# Side-chain requirements for a nanobody against a DUF3572 domain-containing protein

A protein surface that mixes exposed hydrocarbon with charged groups poses a double problem: a binder must shield the nonpolar parts from water without leaving nearby charges buried and unpaired. The site studied here, on a DUF3572 domain-containing protein from Alphaproteobacteria, was of this kind, with leucine, isoleucine and alanine lying among arginine, glutamate and aspartate on helices and adjoining loops. All structures were modelled, so every effect on binding should be read as a prediction, not a measurement.

Target sequence: MDREKAEITALRALAYLAGNEKNLDRMMRETGIDPRDLATTGDSGEILAGILDFLLGHEDMLIDFCEHEKMDALTPARARRLLPGAPMEDY

Starting nanobody (VHH, 117 residues): EVQLVESGGGLVQPGRSLTLSCAASGFLSSNNVVGWYRQAPGKQRELVAAILIGFAIYADSVKGRFTISRDNAKNSIYLQMNSLRPEDTALYYCAALVPGGGEEDYWGQGTQVTVSS

Predicted complex (target, then binder):
């Protein structure tokens, strides 16, 4: 997986969340990202990373997203590691 | 089904501006992510800009120079490209990302932008 594919994965996650206003609202509350108000100010990588962090923290949505996208369940976590602010591996 | 048709490409000198347009035929939800990607010869396709509702994301290389916008009434997506550089030379694709996998996404055929003296 490269950076471009990681960005596309995060954009698909945003589209998944946008399909349910309650899920999108939860993401905005928990991350502080507001996709409707921040069109000109955010760093693309940081915003996309925050979207994936939200999804990765909600296992029921994560599983549902991966099933809808016909995506390996590990793909969102791999994508997150290629975006800014990824946790350092403890290993 | 949605078809996407790009227009507005061409040959321009460095420092000039172009506006790309993408006309969608058929229904496209306001909640779909729509965007512009580009591919230079011998390179992988890269995200240029994407927009959802009012939220815009830009590649770092174009931030501050390019602006994506969407006109839902015209079912159209635009990319305003200012301060063009030779490295912006590429085939520019309009895309709409649809849940359920990449083969269900809609892609245009592309419009060529060439920035050269």
């Amino acid at each position: 997986m490269d950076r471009e594919k990681a960005e596309i994965t995060a954009l698909r996650a945003l589209a998944y969340l946008a399909g349910n206003e309650k899920n999108l609202d939860r993401m905005m509350r928990e991350t502080g990202i507001d996709p409707r108000d921040l069109a000109t100010t955010g760093d693309s990588g940081e915003i996309l990373a925050g979207i994936l962090d939200f999804l990765l923290g909600h296992e029921d949505m994560l599983i549902d997203f991966c099933e809808h996208e016909k995506m390996d369940a590990l793909t969102p976590a791999r994508a997150r590691r290629l975006l800014p602010g990824a946790p350092m591996e403890d290993y | 089904e949605v078809q996407l048709v790009e227009s507005g490409g061409g040959l321009v000198q460095p420092g000039r501006s172009l506006t790309l347009s993408c006309a969608a035929s058929g229904f496209l939800s306001s909640n779909n992510v729509v965007g512009w990607y580009r591919q230079a010869p011998g390179k992988q396709r890269e995200l240029v800009a994407a927009i959802l509702i009012g939220f815009a994301i830009y590649a770092d290389s174009v931030k501050g120079r390019f602006t994506i916008s969407r006109d839902n009434a015209k079912n159209s997506i635009y990319l305003q490209m200012n301060s063009l550089r030779p490295e912006d030379t590429a085939l520019y694709y309009c895309a709409a990302l649809v849940p359920g996998g990449g083969e269900e996404d809609y892609w245009g055929q592309g419009t060529q932008v060439t920035v050269s003296s």

Numbering runs sequentially along each chain and follows no antibody scheme. A script chose the swaps, and each mutant was built on and compared with the best design at that point, called the template.

## CDR1 and CDR2

The first mutant changed CDR2 Ile53, which rested against target Arg36, to Leu. The essential point about this swap was that it left the predicted interaction about the same. Leu53 kept no stable contact, while binder Ile57, Asp60 and Trp107 picked up target Ile47, Asp43 and Glu4, respectively. These gains may have offset the loss. Ile53 was retained.

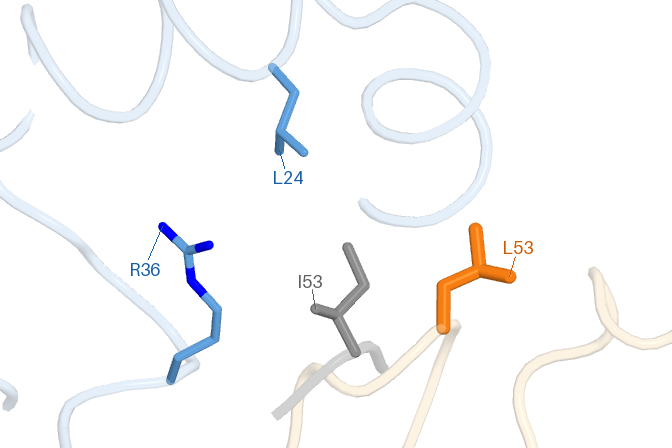
Ile53 to Leu is shown near target Leu24 and Arg36, with the old side chain in gray, the new one in orange and target residues in blue. In every panel, a dashed line is a polar contact in that particular model; a bond that most other predictions lack is treated as absent in the text.

In CDR1, Asn31, which only grazed target Ala18, was changed to Leu. When this mutant was assessed against the template, its predicted binding was judged equivalent. Leu31 found no lasting partner, so the added hydrocarbon probably had nothing to cover, and the swap was set aside.

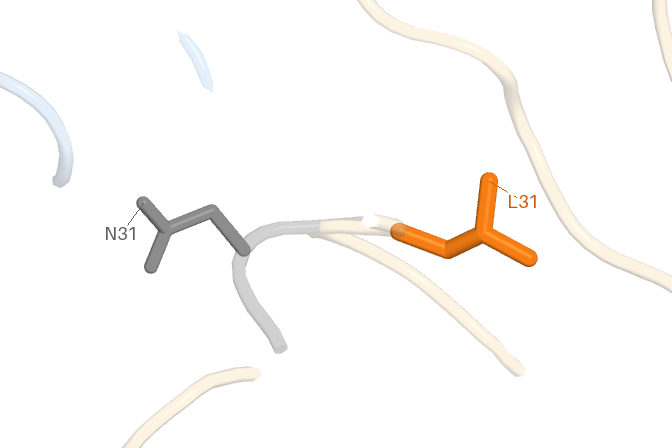
Asn31 to Leu is shown with the old binder laid onto the new pose and no target residue near enough to draw.

CDR2 Tyr58, in marginal contact with target Ala39 and Ser44, was changed to Val. There was reason to expect neither stronger nor weaker binding. Val58 settled against target Ala39, and binder Ile57 reached target Ile47. The aromatic ring appeared dispensable, but its removal brought no advantage and Tyr58 stayed.

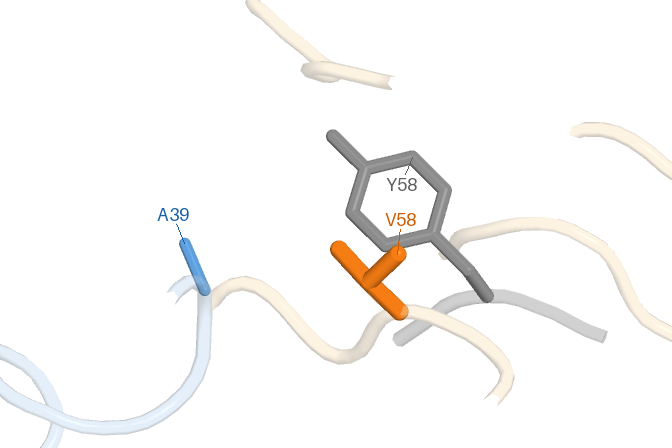
Tyr58 to Val is shown beside target Ala39.

CDR2 Ala56, whose methyl group lay against target Ala39, was changed to Gly. Carrying this swap, the binder was predicted to bind like the template. Gly56 only brushed target Pro35 and Leu38, suggesting that the methyl contact had contributed little. The template was unchanged.

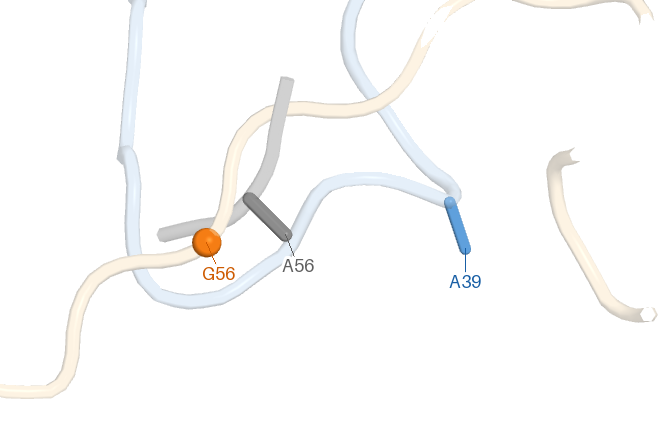
Ala56 to Gly is shown beside target Ala39.

CDR2 Leu52, in nonpolar contact with target Leu14, was changed to Ala. The predicted affinity conferred by this swap exceeded that of the template. Ala52 still met Leu14, while binder Ile53 gained contact with target Ala18 and binder Phe55 with target Leu24. The leucine had plausibly held the loop away from the helix, and a shorter side chain let its neighbours close in. Ala52 was carried forward.

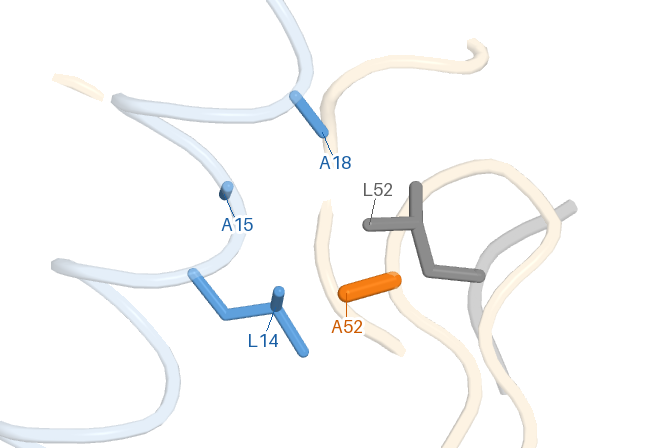
Leu52 to Ala is shown with target Leu14, Ala15 and Ala18.

## CDR3 and the far end of CDR2

CDR3 Asp105, which formed a salt bridge with target Arg12, was changed to Glu. The main finding was that the modelled interaction kept about the same strength. Longer by a methylene group, Glu105 paired instead with target Lys5 and leaned on target Ile8. One ion pair had apparently been traded for another of similar worth, and Asp105 was kept.

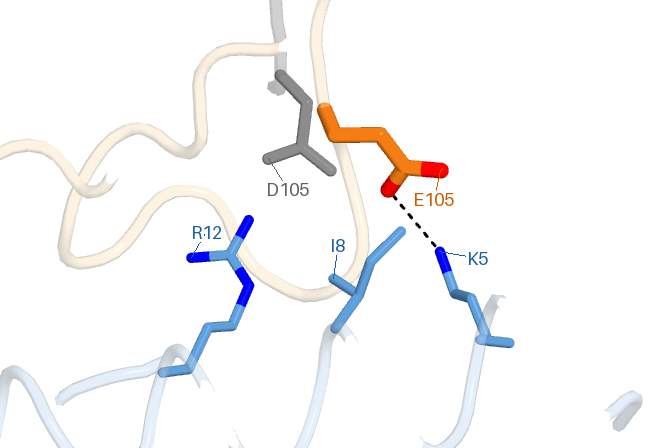
Asp105 to Glu is shown with target Lys5, Ile8 and Arg12.

CDR3 Gly100, whose backbone hydrogen-bonded to target Glu69, was changed to Ser. Set against the template, this mutant was judged worse in predicted binding. Ser100 merely skimmed target Glu69 and Lys70, and the hydrogen bond was gone. Target Arg12 also lost its packing with binder Leu97 and its bond to the backbone of binder Val98, and binder Ala52 parted from target Leu14. Glycine allows backbone angles that other residues resist, and this version of the loop may have needed them to reach Glu69. The swap was dropped.

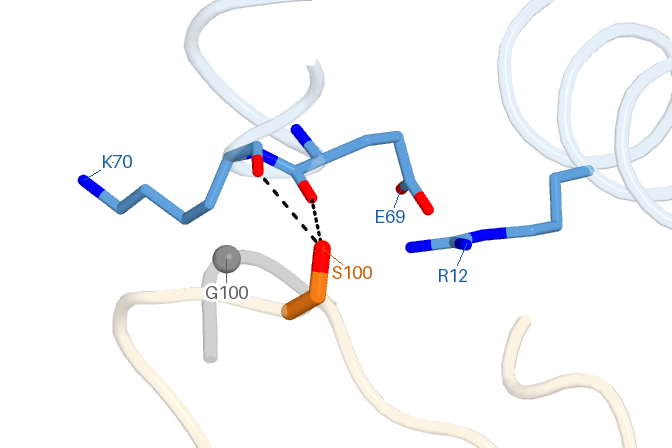
Gly100 to Ser is shown with target Arg12, Glu69 and Lys70, the old binder laid onto the new pose.

CDR2 Ala59, at the fringe of target Asp43 and Ser44, was changed to Tyr. The modelling gave reason to expect weaker binding. Tyr59 made only a glancing contact with Ser44, although binder Tyr58 gained packing against target Ala39. These contacts did not explain the decline. Ala59 remained.

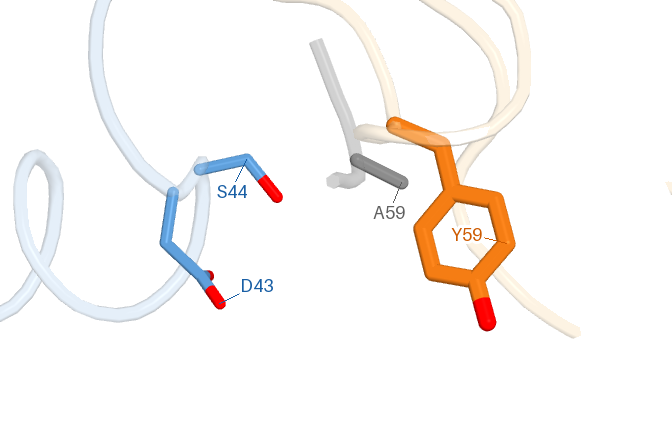
Ala59 to Tyr is shown with target Asp43 and Ser44.

Binder Gly100, still bonded through its backbone to target Glu69, was next changed to Tyr. With this swap, the binder was predicted to bind worse than the template. The ring lay against target His68, but the bond to Glu69 disappeared. In this template, added packing seemingly could not replace that polar anchor, and glycine was kept.

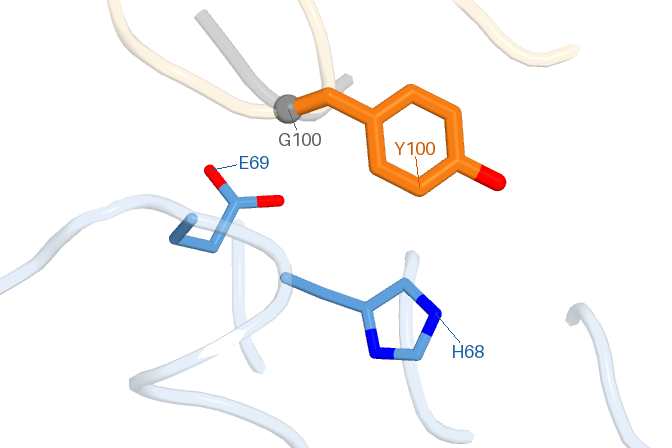
Gly100 to Tyr is shown with target His68 and Glu69.

A double mutant combined Ile57 to Phe in CDR2 with Val98 to Tyr in CDR3. Ile57 had nestled among target Leu11, Ser44, Ile47 and Leu48, and the Val98 backbone had hydrogen-bonded to target Arg12. The computed affinity conferred by the pair trailed that of the template by a wide margin. The binder shifted on the target, Phe57 kept its other partners but lost Ile47, and Tyr98 lost the hydrogen bond, only grazing target Arg12 and Glu69. Either ring may have been too bulky for the original fit, but their effects could not be separated. Neither was adopted.

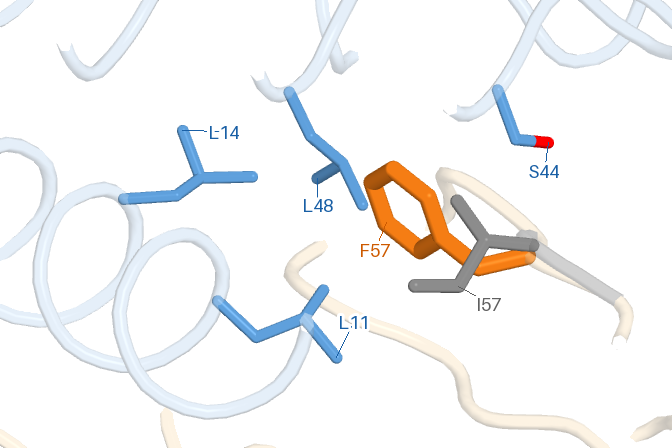
Ile57 to Phe is shown with target Leu11, Leu14, Ser44 and Leu48, the old binder laid onto the new pose.

Another double mutant, within CDR3, combined Leu97 to Phe with Pro99 to Ser. Leu97 had lain against target Ile8 and Arg12, whereas Pro99 had scarcely reached target Arg12 and Glu69. The key result was that the pair strengthened the predicted interaction. Phe97 rested on Ile8, and Ser99 formed a hydrogen bond with Glu69. Serine, unlike proline, can donate hydrogen bonds to a carboxylate, and phenylalanine offers a broad nonpolar face, so either swap or both could have been responsible. Both entered the template.

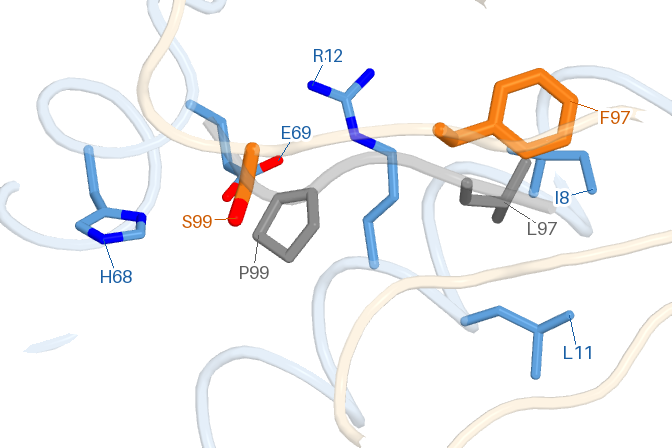
Leu97 to Phe and Pro99 to Ser are shown with target Ile8, Leu11, Arg12, His68 and Glu69.

Gly100 to Ser was then made in this new template, where the binder's glycine lay only loosely against target His68, Glu69 and Lys70. The mutant was compared with the template, and its predicted binding was judged equivalent. Ser100 held no persistent contact. The swap had been costly earlier, but with binder Ser99 now engaging Glu69, there was probably less to lose at position 100. Gly100 stayed.

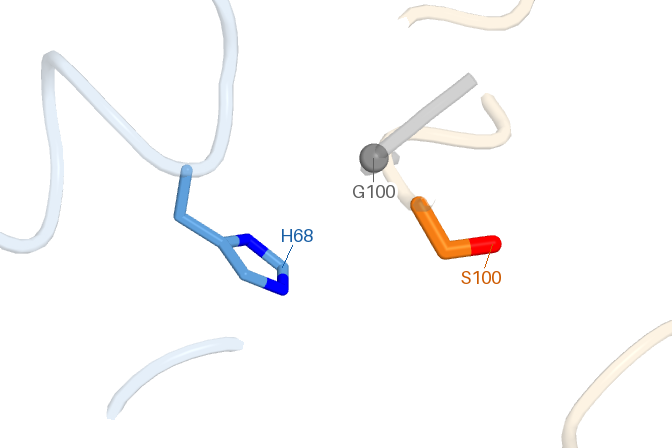
Gly100 to Ser is shown beside target His68.

CDR2 Ile57, here in contact with target Ser44 and Leu48, was changed to Leu. Binding was expected to become neither stronger nor weaker. Leu57 lay instead against target Glu7 and Leu11, suggesting that an aliphatic side chain of the same size could find comparable packing on either helix. Ile57 was retained.

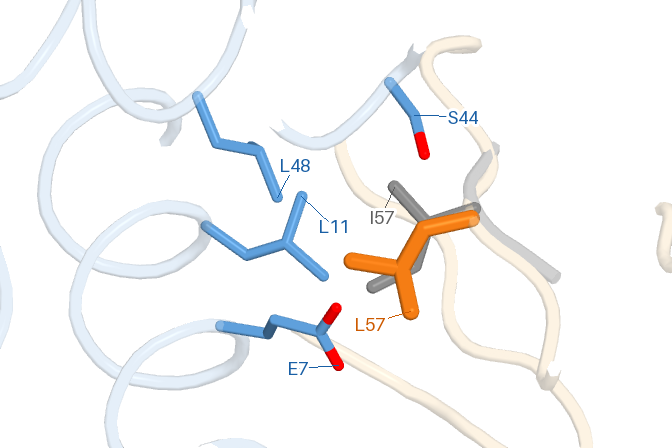
Ile57 to Leu is shown with target Glu7, Leu11, Ser44 and Leu48.

## The target's nonpolar face and its edges

CDR1 Val33, which sat against target Leu11, was changed to Ala. Carrying this swap, the binder was predicted to bind better than the template. Ala33 preserved the Leu11 contact, and binder Phe97 now shared it. New hydrogen bonds joined binder Tyr37, in the framework, to target Glu7 and the backbone of binder Asp60 to target Asp43. As at position 52, trimming a side chain that faced the helix probably allowed closer seating, with the benefit appearing at other residues. Ala33 was carried forward.

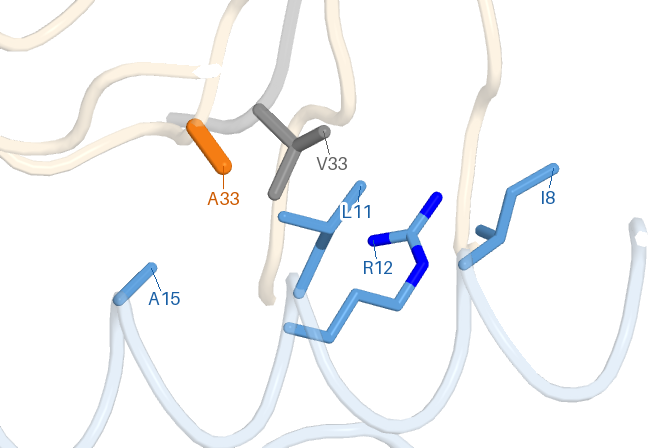
Val33 to Ala is shown with target Ile8, Leu11, Arg12 and Ala15.

CDR2 Gly54, which made only a faint contact with target Arg36, was changed to Trp. The modelled affinity of this mutant exceeded that of the template. The indole spread across target Leu24, Met28, Pro35 and Arg36, between a helix and the loop that follows it. It likely covered a largely nonpolar patch that glycine had left open. Trp54 joined the template.

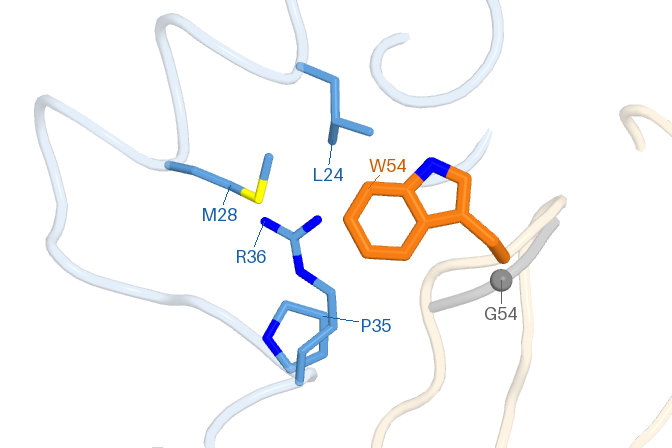
Gly54 to Trp is shown with target Leu24, Met28, Pro35 and Arg36.

CDR3 Gly100, whose backbone again bonded to target Glu69 in this template, was changed to His. The point to note was that the predicted interaction stayed about as strong. His100 had no consistent partner, while binder Glu103 gained contact with target Arg12. That contact, or the separate link from binder Ser99 to Glu69, may have cushioned the loss of the backbone bond. The swap was not kept.

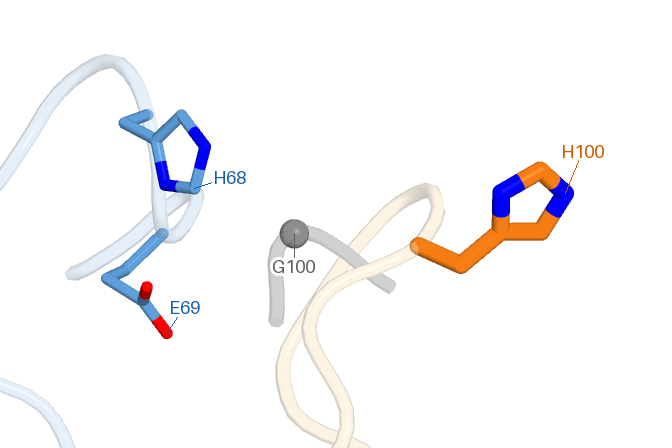
Gly100 to His is shown with target His68 and Glu69.

## The interface as a whole

The best design was the template that emerged from Gly54 to Trp. It also carried Val33 to Ala, Leu52 to Ala, Leu97 to Phe and Pro99 to Ser. Its predicted binding was far better than that of the starting nanobody, and its interface was modelled with confidence.

Final sequence: EVQLVESGGGLVQPGRSLTLSCAASGFLSSNNAVGWYRQAPGKQRELVAAIAIWFAIYADSVKGRFTISRDNAKNSIYLQMNSLRPEDTALYYCAAFVSGGGEEDYWGQGTQVTVSS

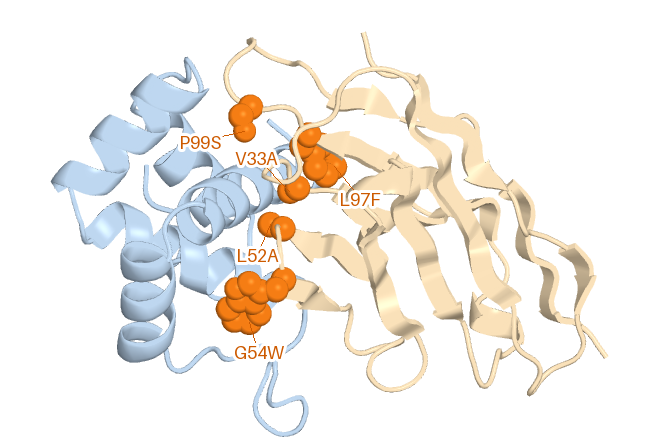
The whole final complex is shown with the target in pale blue, the binder in pale orange and the side chains that differ from the start as orange spheres.

The predictions favored a binder with small side chains where the target helix came close and large ones where surface lay open. Alanine suited binder positions 33 and 52, which together with Ala50 faced target Leu11, Leu14 and Ala15. The aromatic rings of binder Trp54 and Phe55 covered the patch around target Leu24, Met28 and Pro35, and a medium aliphatic residue, Ile or Leu, served at position 57. In CDR3, the favored combination was Phe97 against target Ile8, Leu11 and Arg12 with the small hydrogen-bond donor Ser99 at target Glu69, although these were tested only as a pair.

Polar contacts surrounded this core. Target Arg12 was held by binder Asp105 and the backbones of Val98 and Glu104, though Glu did as well at position 105 in an earlier template. In the binder's framework, Tyr37 and Arg45 engaged target Glu7 and Glu4, while Asp60 and Lys63 bonded to the target loop from Thr41 to Asp43. None of these framework residues was varied.

The predictions disfavored tyrosine at binder position 59 and, most strongly, the combination of Phe57 and Tyr98. Glycine was the safest choice at position 100, where replacements weakened predicted binding before Phe97 and Ser99 were present and offered no gain afterwards.